Scientist: The target is a DUF3052 domain-containing protein from Paenibacillus.

Target sequence: MNAALVNKLRLSLDMRALILEPPSEEYLEELSISGEAVAYDAKLAGTYGFVLLFAASIADLNEHAPIVMEAAADDAMIWICYPKGTSNIKSDLNRDRGWNVLKAAGWEGVALVSLDDTWTAMRFRSPIKPKSSKRPAKKKAGSAPVKEQPPADKQD

Starting minibinder: SPLSPAEERRLERLIELWRRNAESFSEKRRALRRGEDPSGILTEGEKVLYNYSLSRLREYYSDEEIEAILQ

Backbone model:
Amino acid sequence: MNAALVNKLRLSLDMRALILEPPSEEYLEELSISGEAVAYDAKLAGTYGFVLLFAASIADLNEHAPIVMEAAADDAMIWICYPKGTSNIKSDLNRDRGWNVLKAAGWEGVALVSLDDTWTAMRFRSPIKPKSSKRPAKKKAGSAPVKEQPPADKQD
Amino acid sequence: SPLSPAEERRLERLIELWRRNAESFSEKRRALRRGEDPSGILTEGEKVLYNYSLSRLREYYSDEEIEAILQ
Repeated sequence: MNAALVNKLRLSLDMRALILEPPSEEYLEELSISGEAVAYDAKLAGTYGFVLLFAASIADLNEHAPIVMEAAADDAMIWICYPKGTSNIKSDLNRDRGWNVLKAAGWEGVALVSLDDTWTAMRFRSPIKPKSSKRPAKKKAGSAPVKEQPPADKQD
Repeated sequence: SPLSPAEERRLERLIELWRRNAESFSEKRRALRRGEDPSGILTEGEKVLYNYSLSRLREYYSDEEIEAILQ
């Protein structure tokens, strides 16, 4: 465990963690997070207190950002990492460009932290949730919904 | 039968995501339904959120109900 990195990312041991697209297992080992944390479980939506995404490009960000948003608890610690301009990873994602998927959902970047020579992590704050939310009443037909589309995920 | 607590939590999250883009989605969705080119109407990030949210909400609601969630 790398205690300095754990503190820098504000990770606490009681948080359920989701780590999406880690570049190597070393990032999990440094945070003392099990490999099971790389697979999103939709039954745990809204309960992840710590969410970390590694996005090497705008395409990677767009692919995974909706999962980050669905998974994160209201008060979650949320980090999205992008390659530093000085790294060997060529990327169209940087501090100033590529974040439209987050902005469209009202999410705001609020801090930057260097992880290492390759990655900068941007912390995001989700928007304030409406106090009262109305939706159509819906009862599930049985124990699982009938789906007209491919399964979204397979949980491991 | 009613949704489980886990299903309710997921649905609440999906609805929140859908609503966060409501004003922009509302105008741009109407243009898209009229068959207009979405590339000049939606950014790539907005398309991603629209498609994700719609696909997930269709597990629970008709398209009319999904539209009604916005107002």

All structures here, and the effects of every edit, are computed rather than measured.

I'd welcome your opinion on whether p.Leu11Ala+p.Tyr52Phe pushes the binder's predicted affinity up or down.

Colleague: Up, so this becomes the working design. In the binder's first helix, Leu11 rests against the target's Arg135, while alanine makes no lasting contact. In the second helix, Tyr52 lies on the target's Pro66 and Ile67 and hydrogen-bonds to its Glu70. Phenylalanine lacks the hydroxyl for that bond but keeps a ring against Pro66 and Glu70.

The pose shifts: the binder's Arg56 gains a salt bridge to Glu70 and its Arg20 reaches the target's Gly106, while its Arg13 and Leu14 stop leaning on Glu70. The new charge pairing may help, but neither edit can be credited alone.

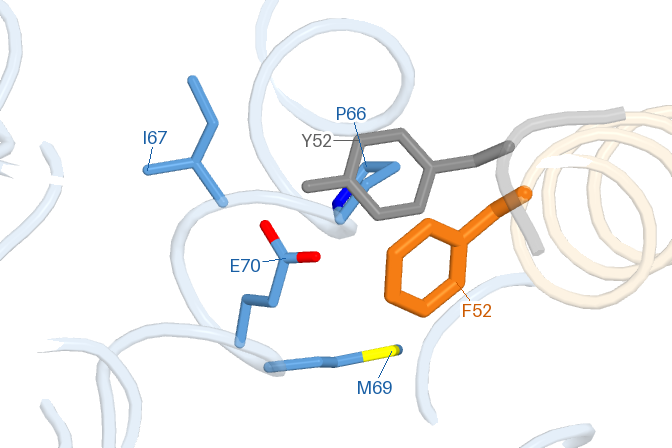
Position 52 in p.Tyr52Phe, with the old side chain gray, the new one orange, and the target's Pro66, Ile67, Met69 and Glu70 blue. Throughout, dashed lines are the polar contacts of just the one model drawn; a bond that most other predictions lack is treated as absent in the text.

Scientist: For the p.Glu67Asp variant, which way does predicted binding move?

Colleague: Upward, and the edit is kept. It shortens an acidic side chain in the binder's third helix. Neither version holds a contact with the target, so the contacts don't explain the gain.

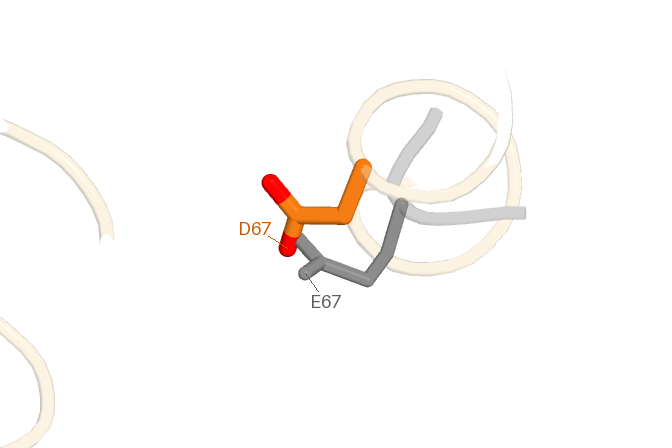
The site of p.Glu67Asp, with no target residue near enough to draw.

Scientist: Is p.Arg20Ser+p.Arg56Gln expected to let the binder engage the target more strongly?

Colleague: No, far less strongly, and in a different pose. The binder's Arg20 lies across the target's Ala105 and Gly106, whereas the short serine reaches only Ala105. Neutral glutamine at binder position 56 gives up both the packing and the salt bridge with the target's Glu70. Either loss could matter, and the working design stays as it is.

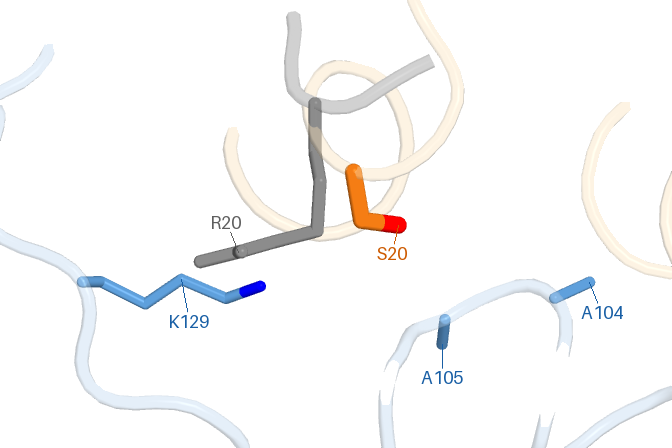
A view of p.Arg20Ser by the target's Ala104, Ala105 and Lys129, with the old binder overlaid on the new pose.

Scientist: Does p.Arg20Ser+p.Phe52Tyr push predicted affinity up or down?

Colleague: Neither, it seems, although the pose differs, and the pair isn't kept. The binder's Ser20 only grazes the target's Ala104 and Ala105. Its Tyr52 adds contact with the target's Ile67 and restores the hydrogen bond to Glu70. So Arg20 can be spared in this setting. That casts suspicion on losing Arg56 in the previous trial, though tyrosine might instead be compensating for serine here.

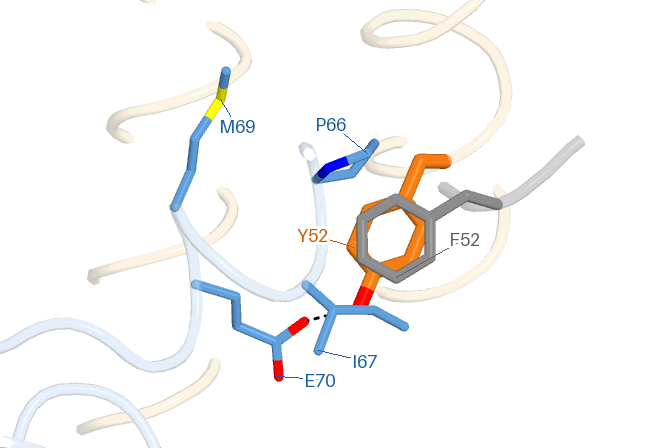
The edit p.Phe52Tyr beside the target's Pro66, Ile67, Met69 and Glu70.

Scientist: What direction does predicted binding take with p.Ser62Thr?

Colleague: No real change, so serine stays. Threonine keeps the hydroxyl and adds a methyl group in a binder loop. The pose shifts, but neither residue has a steady partner on the target.

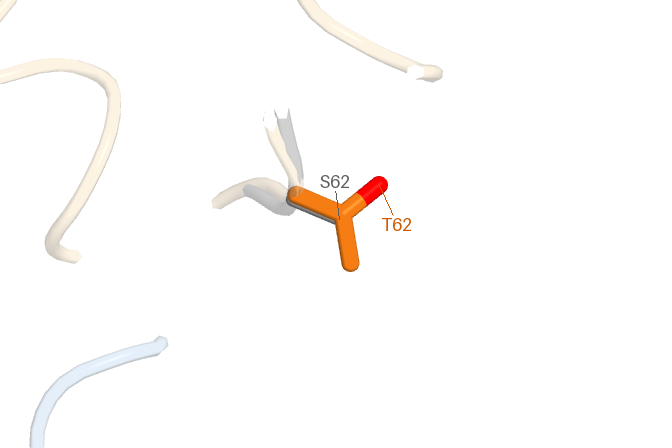
The site of p.Ser62Thr, with the old binder overlaid on the new pose and no target residue in range.

Scientist: Will p.Leu14Met give stronger engagement in the model?

Colleague: No, much weaker, and leucine stays. Leu14, in the binder's first helix, has no steady target contact in the working design. The longer, more flexible methionine reaches the target's Glu70, and the binder takes a different pose. It may intrude where the surfaces already fit, so an added contact need not be a gain.

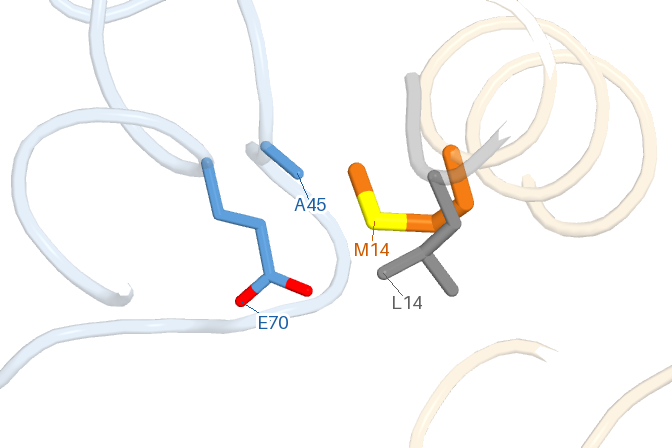
The edit p.Leu14Met near the target's Ala45 and Glu70, with the old binder overlaid on the new pose.

Scientist: What's your opinion of p.Ala22Lys: predicted affinity up or down?

Colleague: Neither, apparently, and it isn't adopted. It puts a long, positive side chain on the binder's first helix. The pose shifts, but lysine, like alanine, finds nothing on the target to hold.

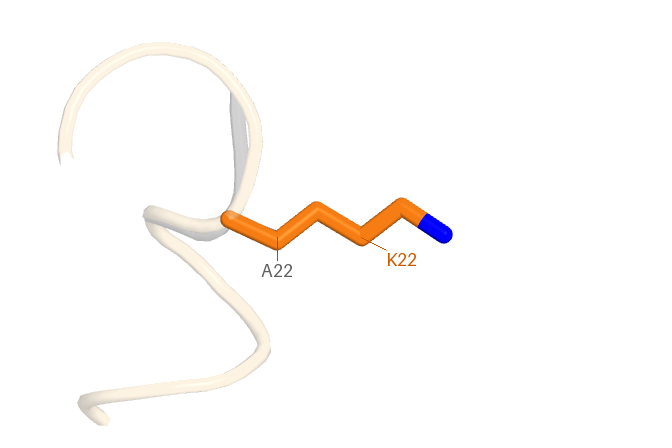
The site of p.Ala22Lys, with the old binder overlaid on the new pose and no target residue nearby.

Scientist: For p.Arg29Ala, give me the direction of any predicted change in binding.

Colleague: Steeply downward, with a different pose, so arginine remains. Neither residue at this position in the binder's first helix makes a steady target contact, which leaves the drop unexplained. Arginine might support the binder's own fold or charge balance, but that is conjecture.

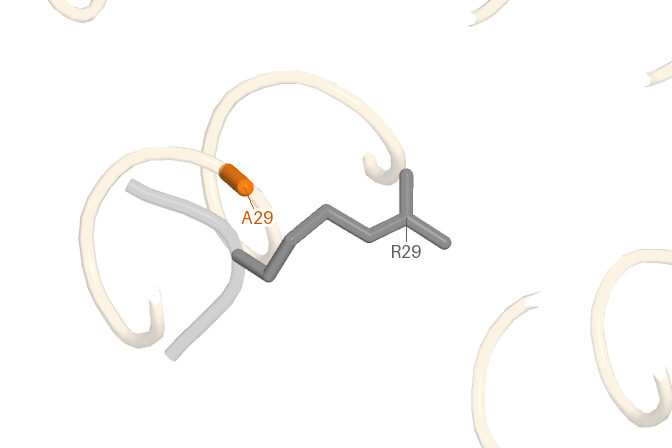
The site of p.Arg29Ala, with the old binder overlaid on the new pose and no target residue close enough to show.

Scientist: Should we expect p.Val48Gln to make the binder hold more strongly?

Colleague: No, far less strongly, and it is set aside. Val48, in the binder's second helix, nestles against the target's Asn62, Pro66 and Val101. Glutamine touches only Asn62, and the pose shifts. A longer, polar side chain plausibly fits poorly beside the nonpolar proline and valine.

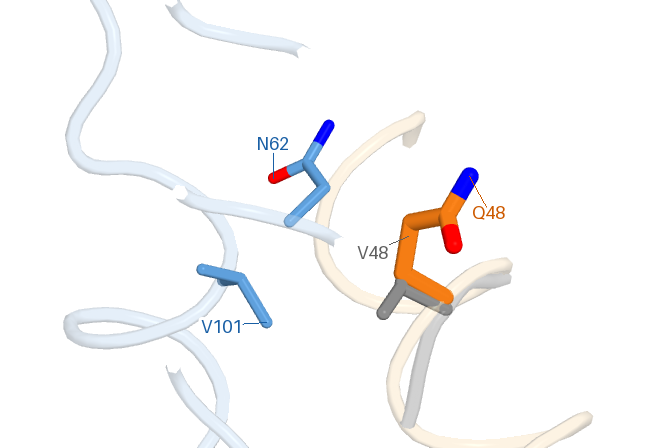
The edit p.Val48Gln by the target's Asn62 and Val101, with the old binder overlaid on the new pose.

Scientist: And does p.Val48Ala send predicted affinity up or down?

Colleague: Up, and it joins the working design. Alanine also touches only the target's Asn62, so losing Pro66 and Val101 can't by itself explain glutamine's result. As the pose shifts, the binder's Asn21 meets the target's Ala104, and its Phe52 gains the target's Ile67. I infer that a small side chain here lets neighbouring parts of the binder settle more closely.

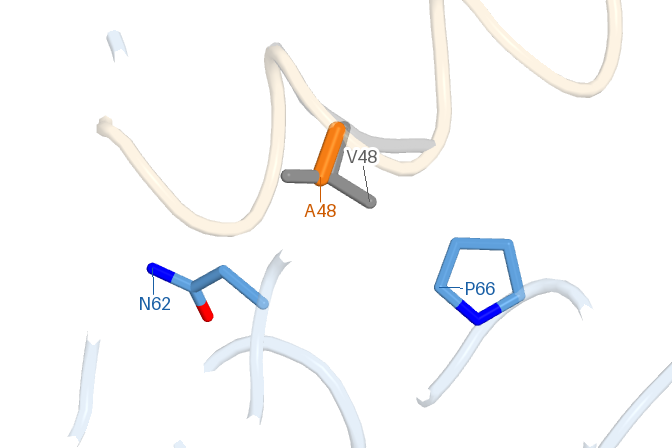
The edit p.Val48Ala by the target's Asn62 and Pro66, with the old binder overlaid on the new pose.

Scientist: Which way does modelled binding go with p.Ile15Leu?

Colleague: Downward, so isoleucine stays. Ile15, in the binder's first helix, has no steady target contact at this stage, and leucine just brushes the target's Pro136 in a shifted pose. The two differ only in branching, which might alter local packing, but so faint a contact explains little.

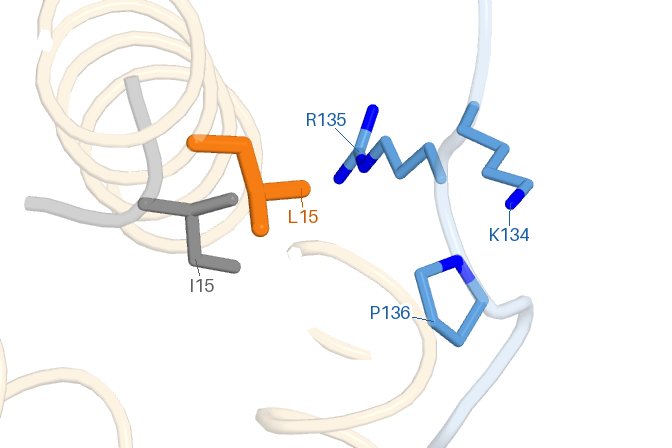
The edit p.Ile15Leu alongside the target's Lys134, Arg135 and Pro136.

Scientist: Is p.Glu12Asp+p.Leu14Met predicted to strengthen engagement?

Colleague: No, to weaken it greatly, and neither edit is kept. The binder's Glu12 lies against the target's Lys134, while the shorter aspartate forms a salt bridge with the target's Arg135. The binder's Met14 now touches the target's Ala45.

In the shifted pose, the binder's Leu49 and Ile69 gain the target's Pro66 and Pro136, respectively. But its Arg13 loses a hydrogen bond to the backbone of the target's Met69, its Leu17 leaves the target's Ala105, and its Arg20 leaves Gly106. Methionine alone was already costly, so I can't blame aspartate.

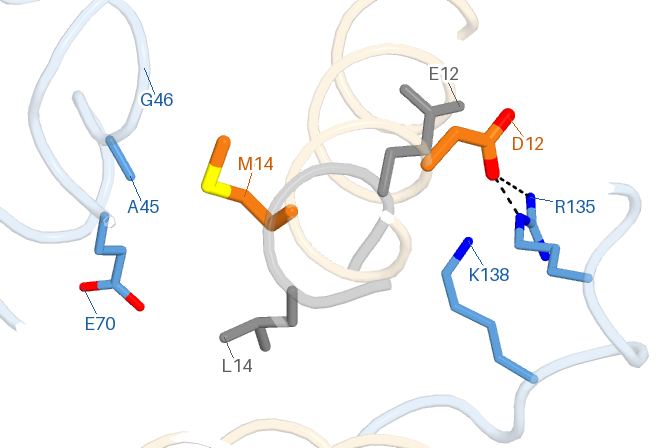
The pair p.Glu12Asp+p.Leu14Met among the target's Ala45, Gly46, Glu70, Arg135 and Lys138, with the old binder overlaid on the new pose.

Scientist: How do you read p.Lys28Tyr: up or down in predicted affinity?

Colleague: Neither direction, it seems, so lysine is retained. Neither side chain at this spot in the binder's first helix holds on to the target. With a shift in pose, the binder's Thr43 gains a hydrogen bond and packing with the target's Asn100, while its Asn21 stops resting on the target's Ala104. Those changes may roughly cancel.

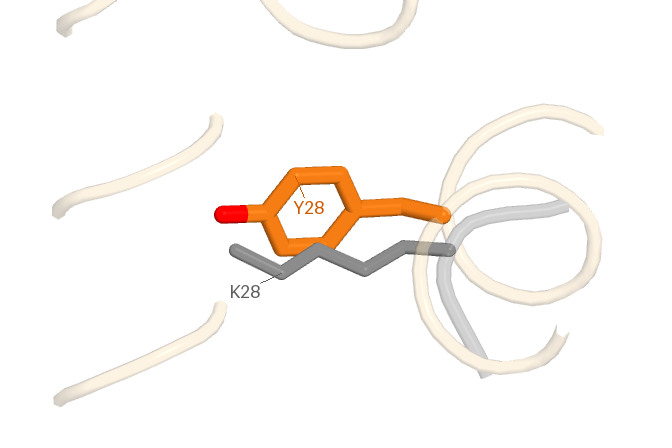
The site of p.Lys28Tyr, with the old binder overlaid on the new pose and no target residue in range.

Scientist: With Ala48 now in the binder, does p.Ser62Thr move predicted binding either way?

Colleague: Not appreciably, and serine stays. The binder's Ser62 now skims the target's Lys140, and threonine loses that touch as the pose shifts. Such a marginal contact appears to count for little.

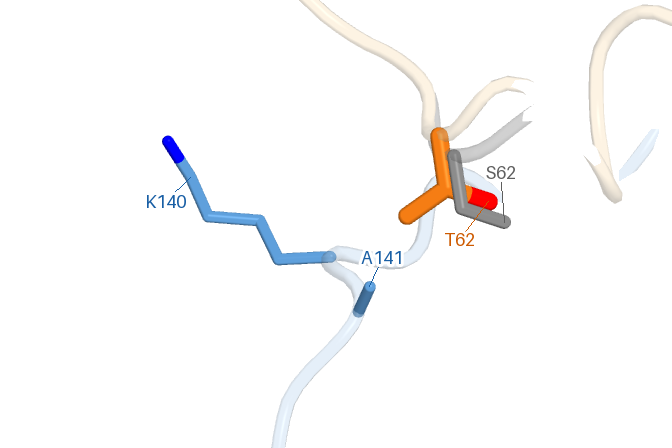
The edit p.Ser62Thr near the target's Lys140 and Ala141.

Scientist: On this same working design, will p.Leu14Met alone give stronger predicted engagement?

Colleague: No, far weaker, so it isn't carried forward. Methionine again reaches the target's Glu70, where leucine has no steady contact. The binder's Arg10 gains the target's Ala42, and its Arg13 gains the target's Gly46 and a hydrogen bond to the backbone of Glu70. Further along, the binder's Leu17, Arg20 and Asn21 lose their contacts with the target's Ala105, Gly106 and Ala104 backbone, respectively. Methionine seems to tip the first helix away from that patch, much as when it was paired with aspartate.

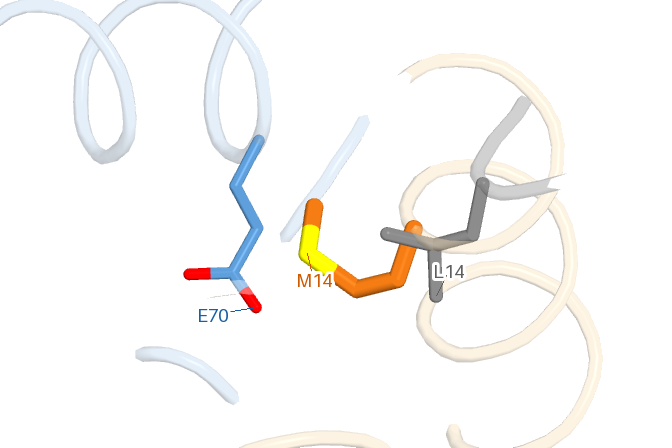
The edit p.Leu14Met next to the target's Glu70.

Scientist: Would you put the predicted affinity of p.Arg10Glu up or down?

Colleague: Far down, with no reliable pose, so arginine stays. Arg10, in the binder's first helix, only grazes the target's Ala45, although in the starting design it formed a salt bridge with the target's Glu70. Reversing its charge could bring repulsion from that acidic neighbourhood, but there are no dependable new contacts to check this against.

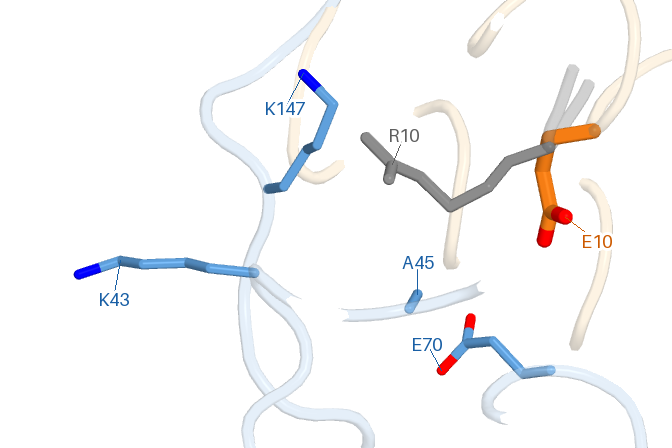
The p.Arg10Glu variant overlaid on the earlier design's pose, with the target's Lys43, Ala45, Glu70 and Lys147.

Scientist: For p.Ile15Leu+p.Leu54Asp, what is the direction of any predicted change in binding?

Colleague: Sharply downward, without a trustworthy pose, and the working design is unchanged. Neither of the binder's original residues has a steady target contact. Leucine at position 15 was already unfavourable alone. Aspartate suits helices poorly and replaces a hydrophobic residue in the second helix, so it may disturb the fold, but its share isn't isolated.

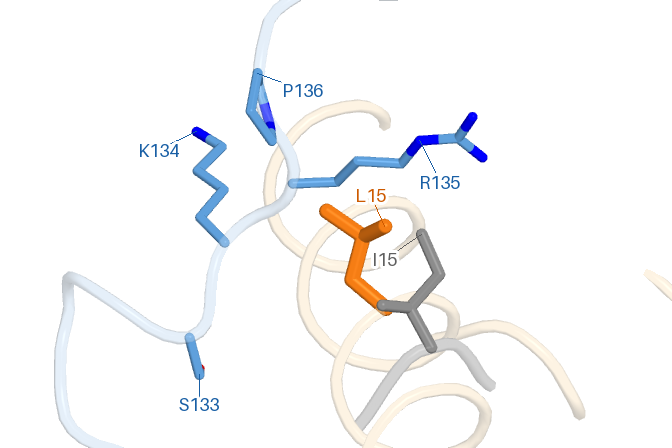
The edit p.Ile15Leu, with the variant overlaid on the earlier design's pose beside the target's Ser133, Lys134, Arg135 and Pro136.

Scientist: Which design comes out best overall?

Colleague: The one carrying p.Leu11Ala+p.Val48Ala+p.Tyr52Phe+p.Glu67Asp. It is predicted to bind far better than the starting design, and its interface is modelled with confidence.

Final minibinder: SPLSPAEERRAERLIELWRRNAESFSEKRRALRRGEDPSGILTEGEKALYNFSLSRLREYYSDEEIDAILQ

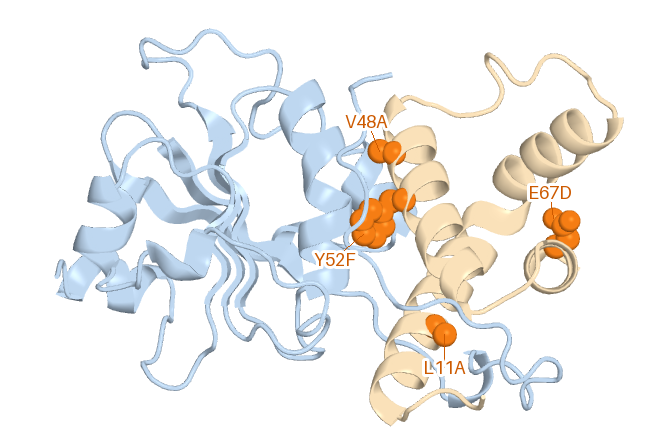
The whole final complex, with the target pale blue, the binder pale orange and the side chains that differ from the start as orange spheres.

Scientist: So what does this target want from a binder?

Colleague: The predictions favor nonpolar packing flanked by complementary charges. On the binder's second helix, that means small Ala48 by the target's Asn62, hydrophobic Leu49 against its Met69, Val101, Ala104 and Ala105, and an aromatic ring at position 52 over its Pro66, Ile67 and Glu70. The binder's Arg56 supplies a positive partner for Glu70.

On the first helix, Arg9 and Arg13 pair with the target's Asp74, and Arg13 also hydrogen-bonds to the backbone of its Met69 and Ala72. The binder's Leu17, Arg20 and Asn21 cover the target's stretch from Ala104 to Gly106. At the edges, the binder's Glu12, Glu16, Tyr61 and Glu65 lie against target lysines. Several of these roles rest on modelled contacts alone.

The predictions also favor keeping the binder's Arg10, Leu14, Ile15, Arg29 and Asp67, despite little or no direct contact, while the edits at positions 22, 28 and 62 make little difference. They argue against methionine at 14, glutamine at 48, glutamate at 10, leucine at 15 with or without aspartate at 54, alanine at 29, and removing Arg20 and Arg56 together.